# Mutations in a minibinder against an Hpt domain protein

The target is an Hpt domain protein from Rhodobacterales.

Target sequence: MIDWARVRELQDEIGADDFGEIVEVFMEEVEAAIGALPDADKGSELEELMHLIKGCAWNLGFRELGKLCAAGEAAAEAGNGGSVDIDAVMQAFEAAQKVFTEGLQEQRVA

Starting binder sequence: SLEEVAKLLIAVFKGEEPGDVEVEGVELLKNPKFISILYKDKDGEEGAAALRVKKAFKEVKERLPEKEREEFEKELKEANPKLFEIYNQ

The two are predicted to dock like this:
Amino acid sequence: MIDWARVRELQDEIGADDFGEIVEVFMEEVEAAIGALPDADKGSELEELMHLIKGCAWNLGFRELGKLCAAGEAAAEAGNGGSVDIDAVMQAFEAAQKVFTEGLQEQRVA
Amino acid sequence: SLEEVAKLLIAVFKGEEPGDVEVEGVELLKNPKFISILYKDKDGEEGAAALRVKKAFKEVKERLPEKEREEFEKELKEANPKLFEIYNQ
Repeated sequence: MIDWARVRELQDEIGADDFGEIVEVFMEEVEAAIGALPDADKGSELEELMHLIKGCAWNLGFRELGKLCAAGEAAAEAGNGGSVDIDAVMQAFEAAQKVFTEGLQEQRVA
Repeated sequence: SLEEVAKLLIAVFKGEEPGDVEVEGVELLKNPKFISILYKDKDGEEGAAALRVKKAFKEVKERLPEKEREEFEKELKEANPKLFEIYNQ
């Protein structure tokens, strides 16, 4: 589920002219971090990646991705990084990205 | 301090009391035009703010008490000289 109230808040915070740019920056950072997950150690590298993805998710309103990454960050910090379901994180991002992109396209047309 | 500035910005832009906010991170994005602040609000819910760096600095100059502003300026200059140049514009 996308927090569209947060998405509108982000647009107001940054301004319409820069909104597309900051969204692209967040997306690129998430994509890079997700690409690094298979090779990350299950300790500090995983913790850092989870923290980074969480921050981008909160800004974009990707609530499910943010929750998964908050839990993953905590698990890695506690020494339980092996319990983090990397595939679930990847699937949550893909689903959120699709819904987000479709929702923005509807706003532009409308 | 940087944390005190982040709390001020959250208070101004989100309507929270600075004492009720726990800052979890301040991130300079790849594009130095933007800054992101992650925080927990008074109810423990996680939130985020994204700001244009210049707008954030304008609020700091206008609202932060002189003592705290001078401390922030020193910390900013040491941590990120290029941002400090923007701050002084």

All structures and binding changes here are computed from predicted interfaces, not measured.

## 1. Phe34Trp, Glu46Trp and Ala48Trp

This design ranks far worse than the starting baseline. In the original binder, Phe34 sits among target Ile14, Asp18, Glu21 and Ile22, while Glu46 and Ala48 lie against target Trp58. The mutant cannot be placed reliably. The tryptophans may crowd the interface, but their effects cannot be separated.

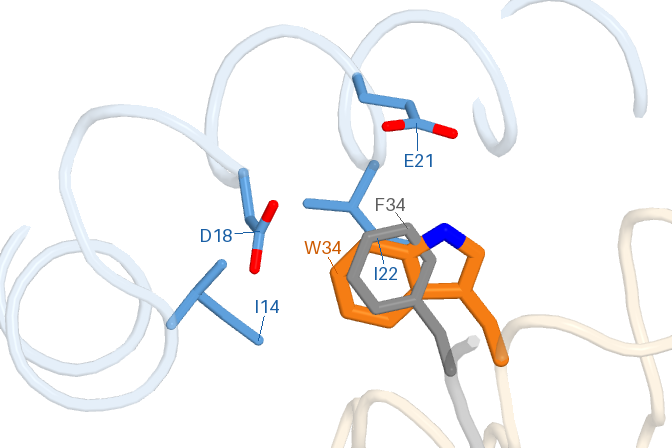
Phe34Trp, with the old side chain gray, the new one orange, and target Ile14, Asp18, Glu21 and Ile22 blue. Only one of the repeated predictions is pictured each time, with dashes for its possible hydrogen bonds; some don't hold up in repeat predictions, and the text doesn't count them.

## 2. Glu27Ser and Glu46Asp

The pair brings a large predicted loss. Binder Glu27 only grazes target His51, whereas binder Glu46 rests against target Trp58 and hydrogen-bonds to it. Shortening residue 46 therefore seems the likelier cause, though the mutant's position is too uncertain to show this.

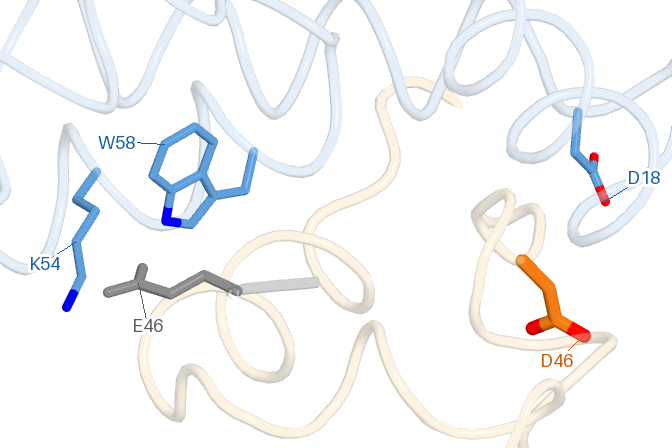
Glu46Asp laid onto the earlier design's pose, with target Asp18, Lys54 and Trp58.

## 3. Lys55Arg

Lys55Arg ranks better and becomes the baseline. In the binder's second helix, lysine has no lasting target contact, but arginine hydrogen-bonds to the backbone of target Asp12 and Glu13. Its longer reach and extra donors plausibly suit those carbonyls. Binder Leu51 also comes to rest against target Glu13.

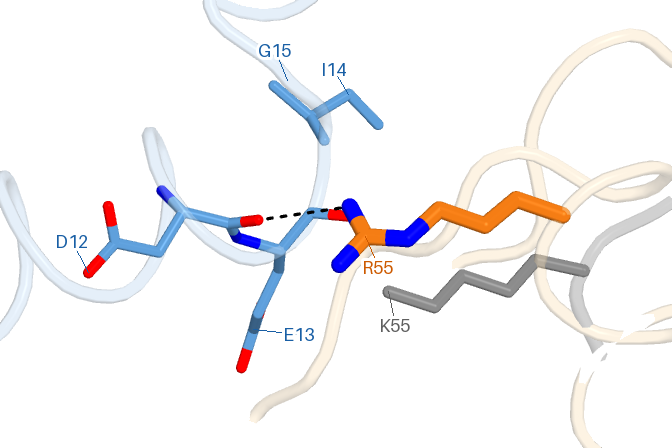
Lys55Arg beside target Asp12, Glu13, Ile14 and Gly15.

## 4. Glu73Lys

This charge reversal ranks worse. Neither side chain engages the target from the binder's third helix. Contacts shift elsewhere: binder Ala50 loses target Phe26, while binder Glu27 gains a hydrogen bond to target His51. These mixed changes offer no clear explanation.

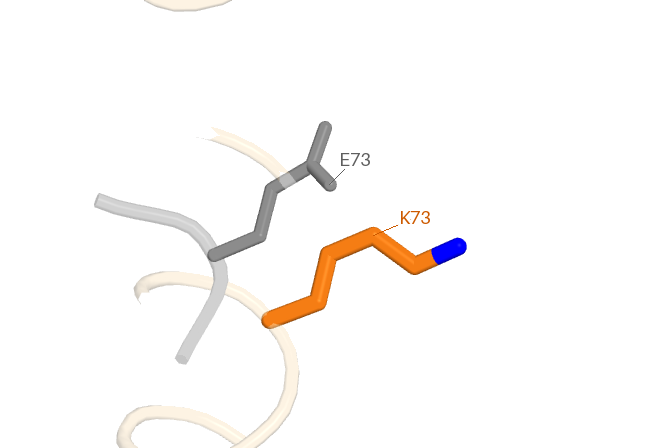
Glu73Lys with the old binder laid onto the new pose and no target residue close enough to draw.

## 5. Ser36Glu, Ala50Trp and Arg55Tyr

A large predicted loss follows these mutations. In the baseline, binder Ser36 and Ala50 both touch target Phe26, and the serine hydrogen-bonds to target Asn59. No dependable pose emerges for the mutant. Added bulk and charge at these small residues could be responsible, as could removing the backbone-binding arginine.

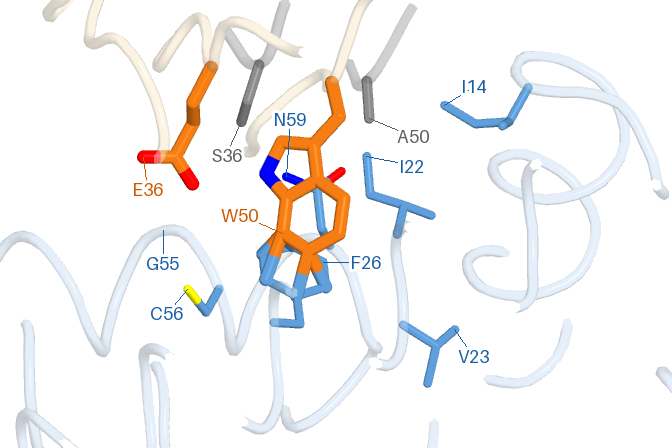
Ala50Trp and Ser36Glu among target residues including Ile14, Ile22, Phe26 and Asn59.

## 6. Glu46Asp

Alone, Glu46Asp ranks far worse. The glutamate, on the binder's third strand, lies against target Trp58; with aspartate, the binder's placement becomes uncertain. Charge is unchanged, so length or strand preference probably matters. This mutation could also account for design 2.

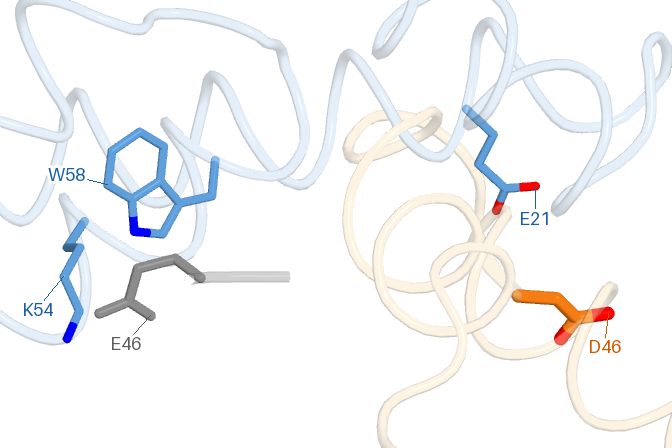
Glu46Asp laid onto the earlier design's pose, with target Glu21, Lys54 and Trp58.

## 7. Glu27His, Gly47Arg and Ala49Ile

Together these give a predicted gain, and all join the baseline. Binder His27 only brushes target His51, but it removes a negative charge near target Glu29. Binder Ile49 leans on target Glu13, which alanine scarcely reached, and its branched side chain suits a strand. Binder Arg47, like the glycine, makes no stable contact. Elsewhere, binder Glu46 regains its hydrogen bond to target Trp58, while binder Leu51 loses target Glu13. No single mutation can be credited.

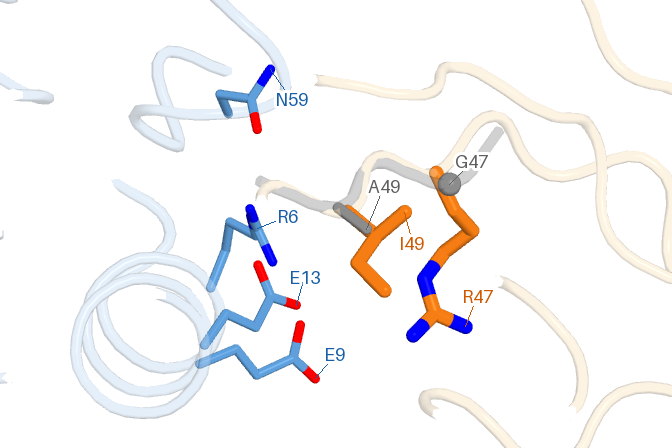
Ala49Ile and Gly47Arg with target Arg6, Glu9, Glu13 and Asn59.

## 8. Leu38Lys

The design ranks far worse. On the binder's second strand, lysine keeps leucine's contact with target Gly55 but brings a positive charge close to target Lys54, making repulsion a likely cause. The hydrogen bond between binder Glu46 and target Trp58 also disappears.

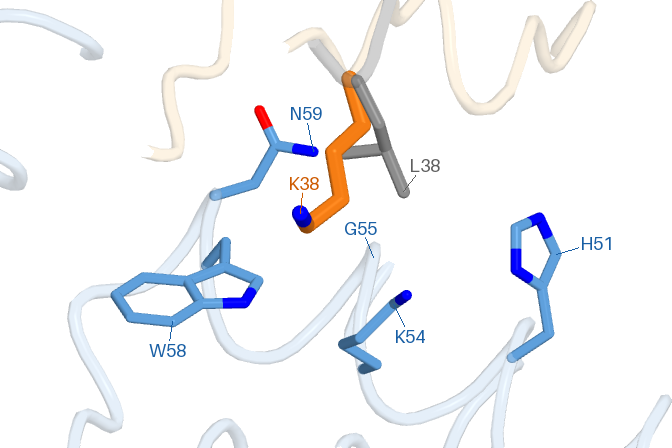
Leu38Lys with target His51, Lys54, Gly55, Trp58 and Asn59.

## 9. Ala11Leu and Lys77Glu

The ranking is essentially unchanged, and neither mutation is kept. These positions, in the binder's first and third helices, make no persistent target contact before or after, consistent with a neutral result.

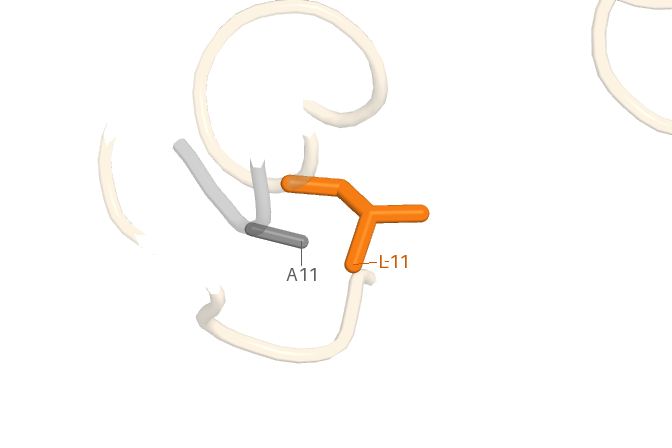
Ala11Leu, with no target residue near enough to draw.

## 10. Leu29Phe and Arg52Phe

The two phenylalanines produce a predicted loss. Binder Phe29 touches target Val25, Phe26 and Glu29, just as leucine does. Binder Phe52 lies against target Ile14 and Asp18, but gives up arginine's hydrogen bond to the former's backbone and salt bridge to the latter. Losing those polar contacts is a plausible cause, though neither mutation is isolated.

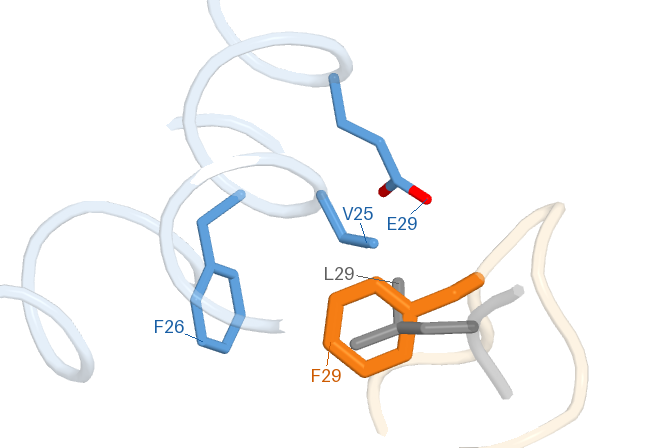
Leu29Phe beside target Val25, Phe26 and Glu29.

## 11. Ile10Leu and Pro32Asn

This pair ranks better and is carried into the baseline. Binder residue 10 lies in the first helix, and residue 32 in the loop before the second strand. Neither holds a target contact in either design, so direct contacts do not explain the gain. A less constrained loop is one possibility.

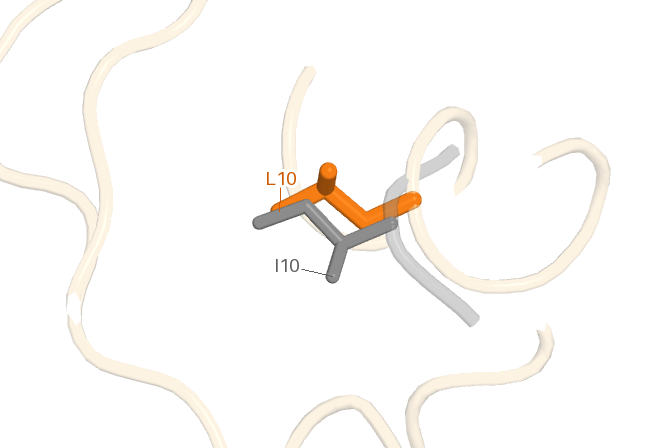
Ile10Leu, with no target residue within drawing distance.

## 12. Ala50Asp and Arg52Phe

The result is a large predicted loss. Binder Asp50 keeps the backbone hydrogen bond to target Glu13 and adds a salt bridge to target Arg6. However, its charge sits near that same glutamate and among target Leu10, Ile14, Ile22 and Phe26, where burying a carboxylate is probably costly. Binder residue 52 also loses its salt bridge to target Asp18, so both mutations may contribute.

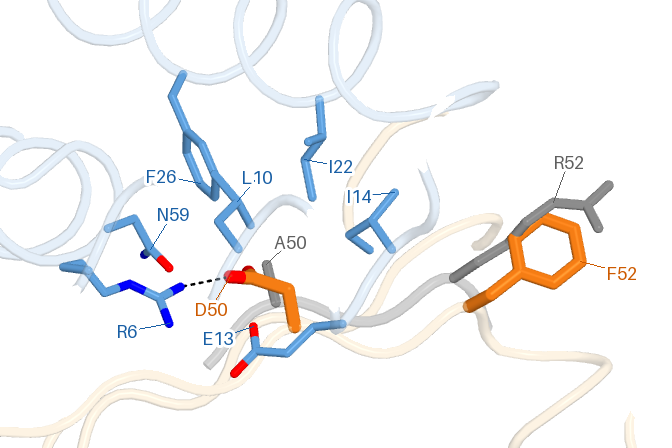
Ala50Asp and Arg52Phe with target residues including Arg6, Leu10, Glu13, Ile14 and Phe26.

## 13. Lys33Trp and Ala50Pro

These mutations rank worse than the baseline. Binder Trp33 still touches target Glu21 but lacks lysine's salt bridges to target Asp18 and Glu21. Binder Pro50 adds contact with target Leu10 and Ile22, yet has no amide hydrogen and loses the backbone bond to target Glu13. Either polar loss could outweigh the added packing.

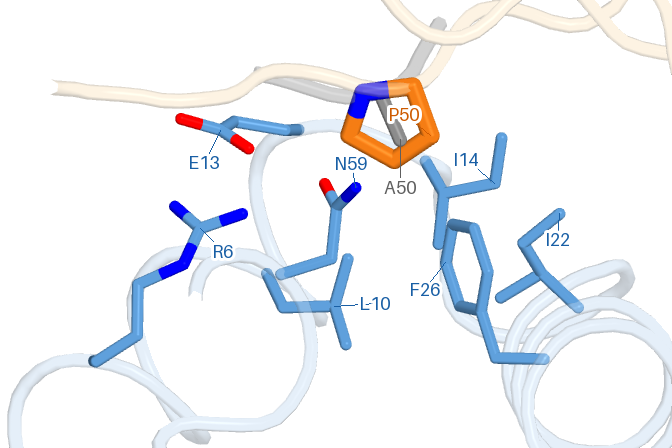
Ala50Pro with target residues including Leu10, Glu13, Ile14, Ile22 and Phe26.

## 14. Lys33Arg, Glu46Gly and Ala48Leu

This combination ranks far worse. Binder Arg33 keeps the salt bridge to target Glu21 but not the one to Asp18. Binder Gly46 forfeits glutamate's contacts with target Lys54 and Trp58, including a salt bridge and a hydrogen bond. Binder Leu48 touches target Arg6 but loses alanine's backbone hydrogen bond to it. Each change could play a part.

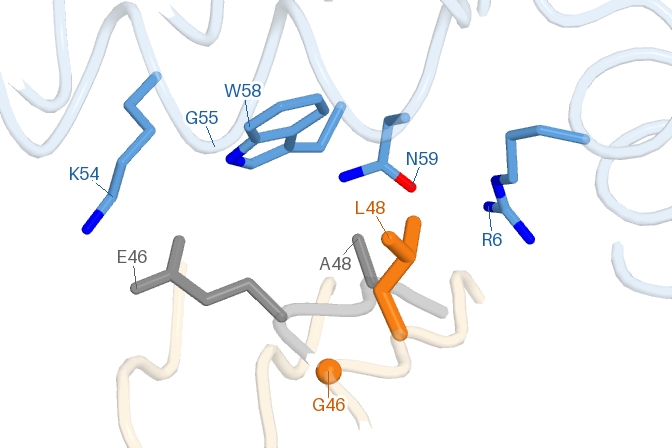
Ala48Leu and Glu46Gly with target Arg6, Lys54, Gly55, Trp58 and Asn59.

## 15. Phe34His

Histidine here gives a predicted loss. On the binder's second strand, it stays against target Ile14 and Ile22 and hydrogen-bonds to target Asp18, but no longer touches target Glu21. The isoleucines appear to favor a larger, nonpolar ring over the new hydrogen bond.

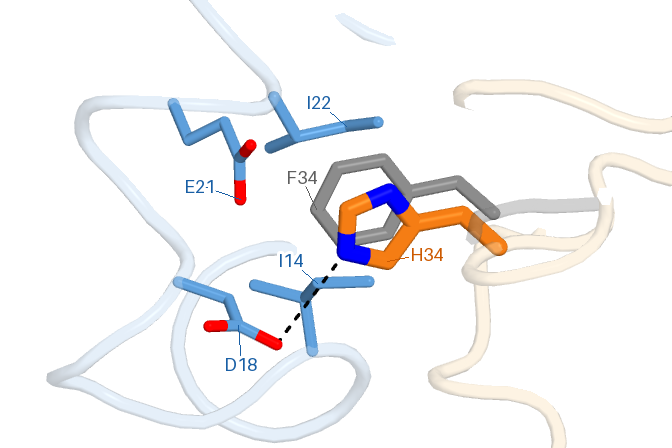
Phe34His with target Ile14, Asp18, Glu21 and Ile22.

## 16. Ala48Leu

By itself, Ala48Leu ranks worse. Leucine retains contact with target Trp58 and Asn59, but the backbone bond to target Arg6 again disappears. Binder Glu24 and Glu46 both lose their salt bridges to target Lys54, suggesting that the bulk shifts the binder. The loss is smaller than in design 14, implying that the other mutations there add a cost.

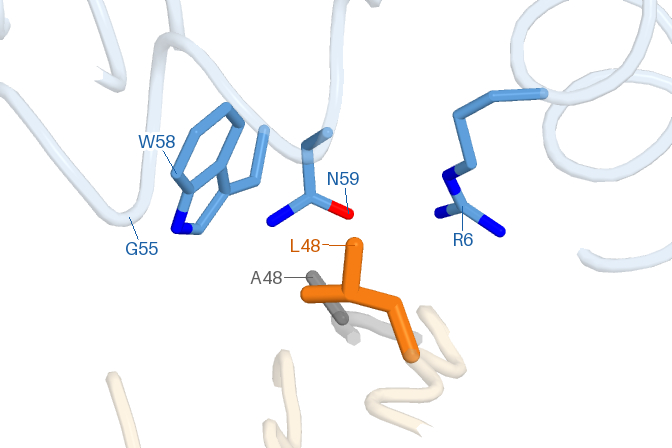
Ala48Leu beside target Arg6, Gly55, Trp58 and Asn59.

## 17. Leu38Pro

Leu38Pro brings a predicted loss. In this baseline the leucine rests against target Trp58, whereas proline meets target Gly55. Binder Glu46 also loses its salt bridge to target Lys54, and binder Ala50 its contact with target Phe26. Proline may distort the second strand and disturb its neighbors.

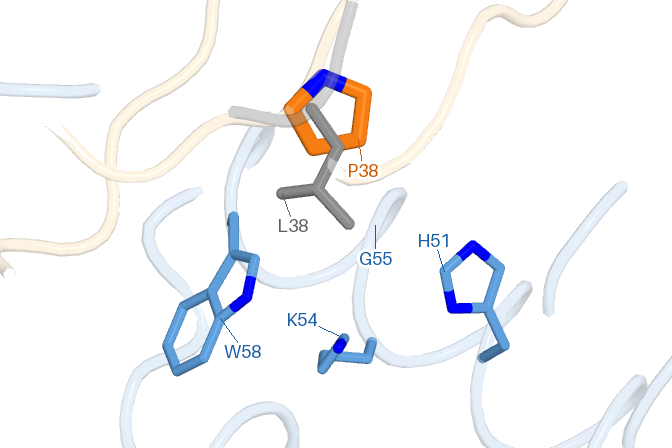
Leu38Pro with target His51, Lys54, Gly55 and Trp58.

## Final design

Design 11 is the best overall and ranks far better than the start, with a confidently predicted interface. It carries Ile10Leu, Glu27His, Pro32Asn, Gly47Arg, Ala49Ile and Lys55Arg.

Final sequence: SLEEVAKLLLAVFKGEEPGDVEVEGVHLLKNNKFISILYKDKDGEERAIALRVKRAFKEVKERLPEKEREEFEKELKEANPKLFEIYNQ

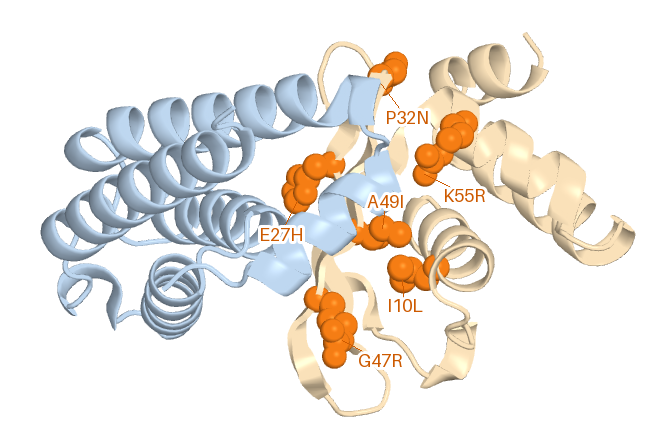
The final complex, with the target pale blue, the binder pale orange and side chains that differ from the start as orange spheres.

## What the predictions favor

The predictions favor a closely fitted sheet with nonpolar side chains at its center. Binder Leu29 covers target Val25 and Phe26, binder Phe34 covers target Ile14 and Ile22, and binder Leu38 meets target Trp58. Small residues appear to preserve the fit: binder Ser36 hydrogen-bonds to target Asn59, and the backbones of binder Ala48 and Ala50 bond to target Arg6 and Glu13, respectively.

Around this center, the predictions favor complementary charges. Binder Lys14, Lys33 and Arg52 face the target's acidic Glu9, Glu13, Asp18 and Glu21, while binder Glu24 and Glu46 pair with target Lys54. Binder position 46 needs glutamate, as even aspartate gives a large predicted loss. Binder Arg55, which reaches the target backbone, is the only gain traced to a single mutation; the others are supported only in groups.

Binder changes to avoid are shortening residue 46, enlarging residue 48, histidine at 34, and lysine or proline at 38. Bulk, charge or proline at 50 and aromatic replacements at 33 or 52 also look unfavorable, though that evidence comes only from combined mutations.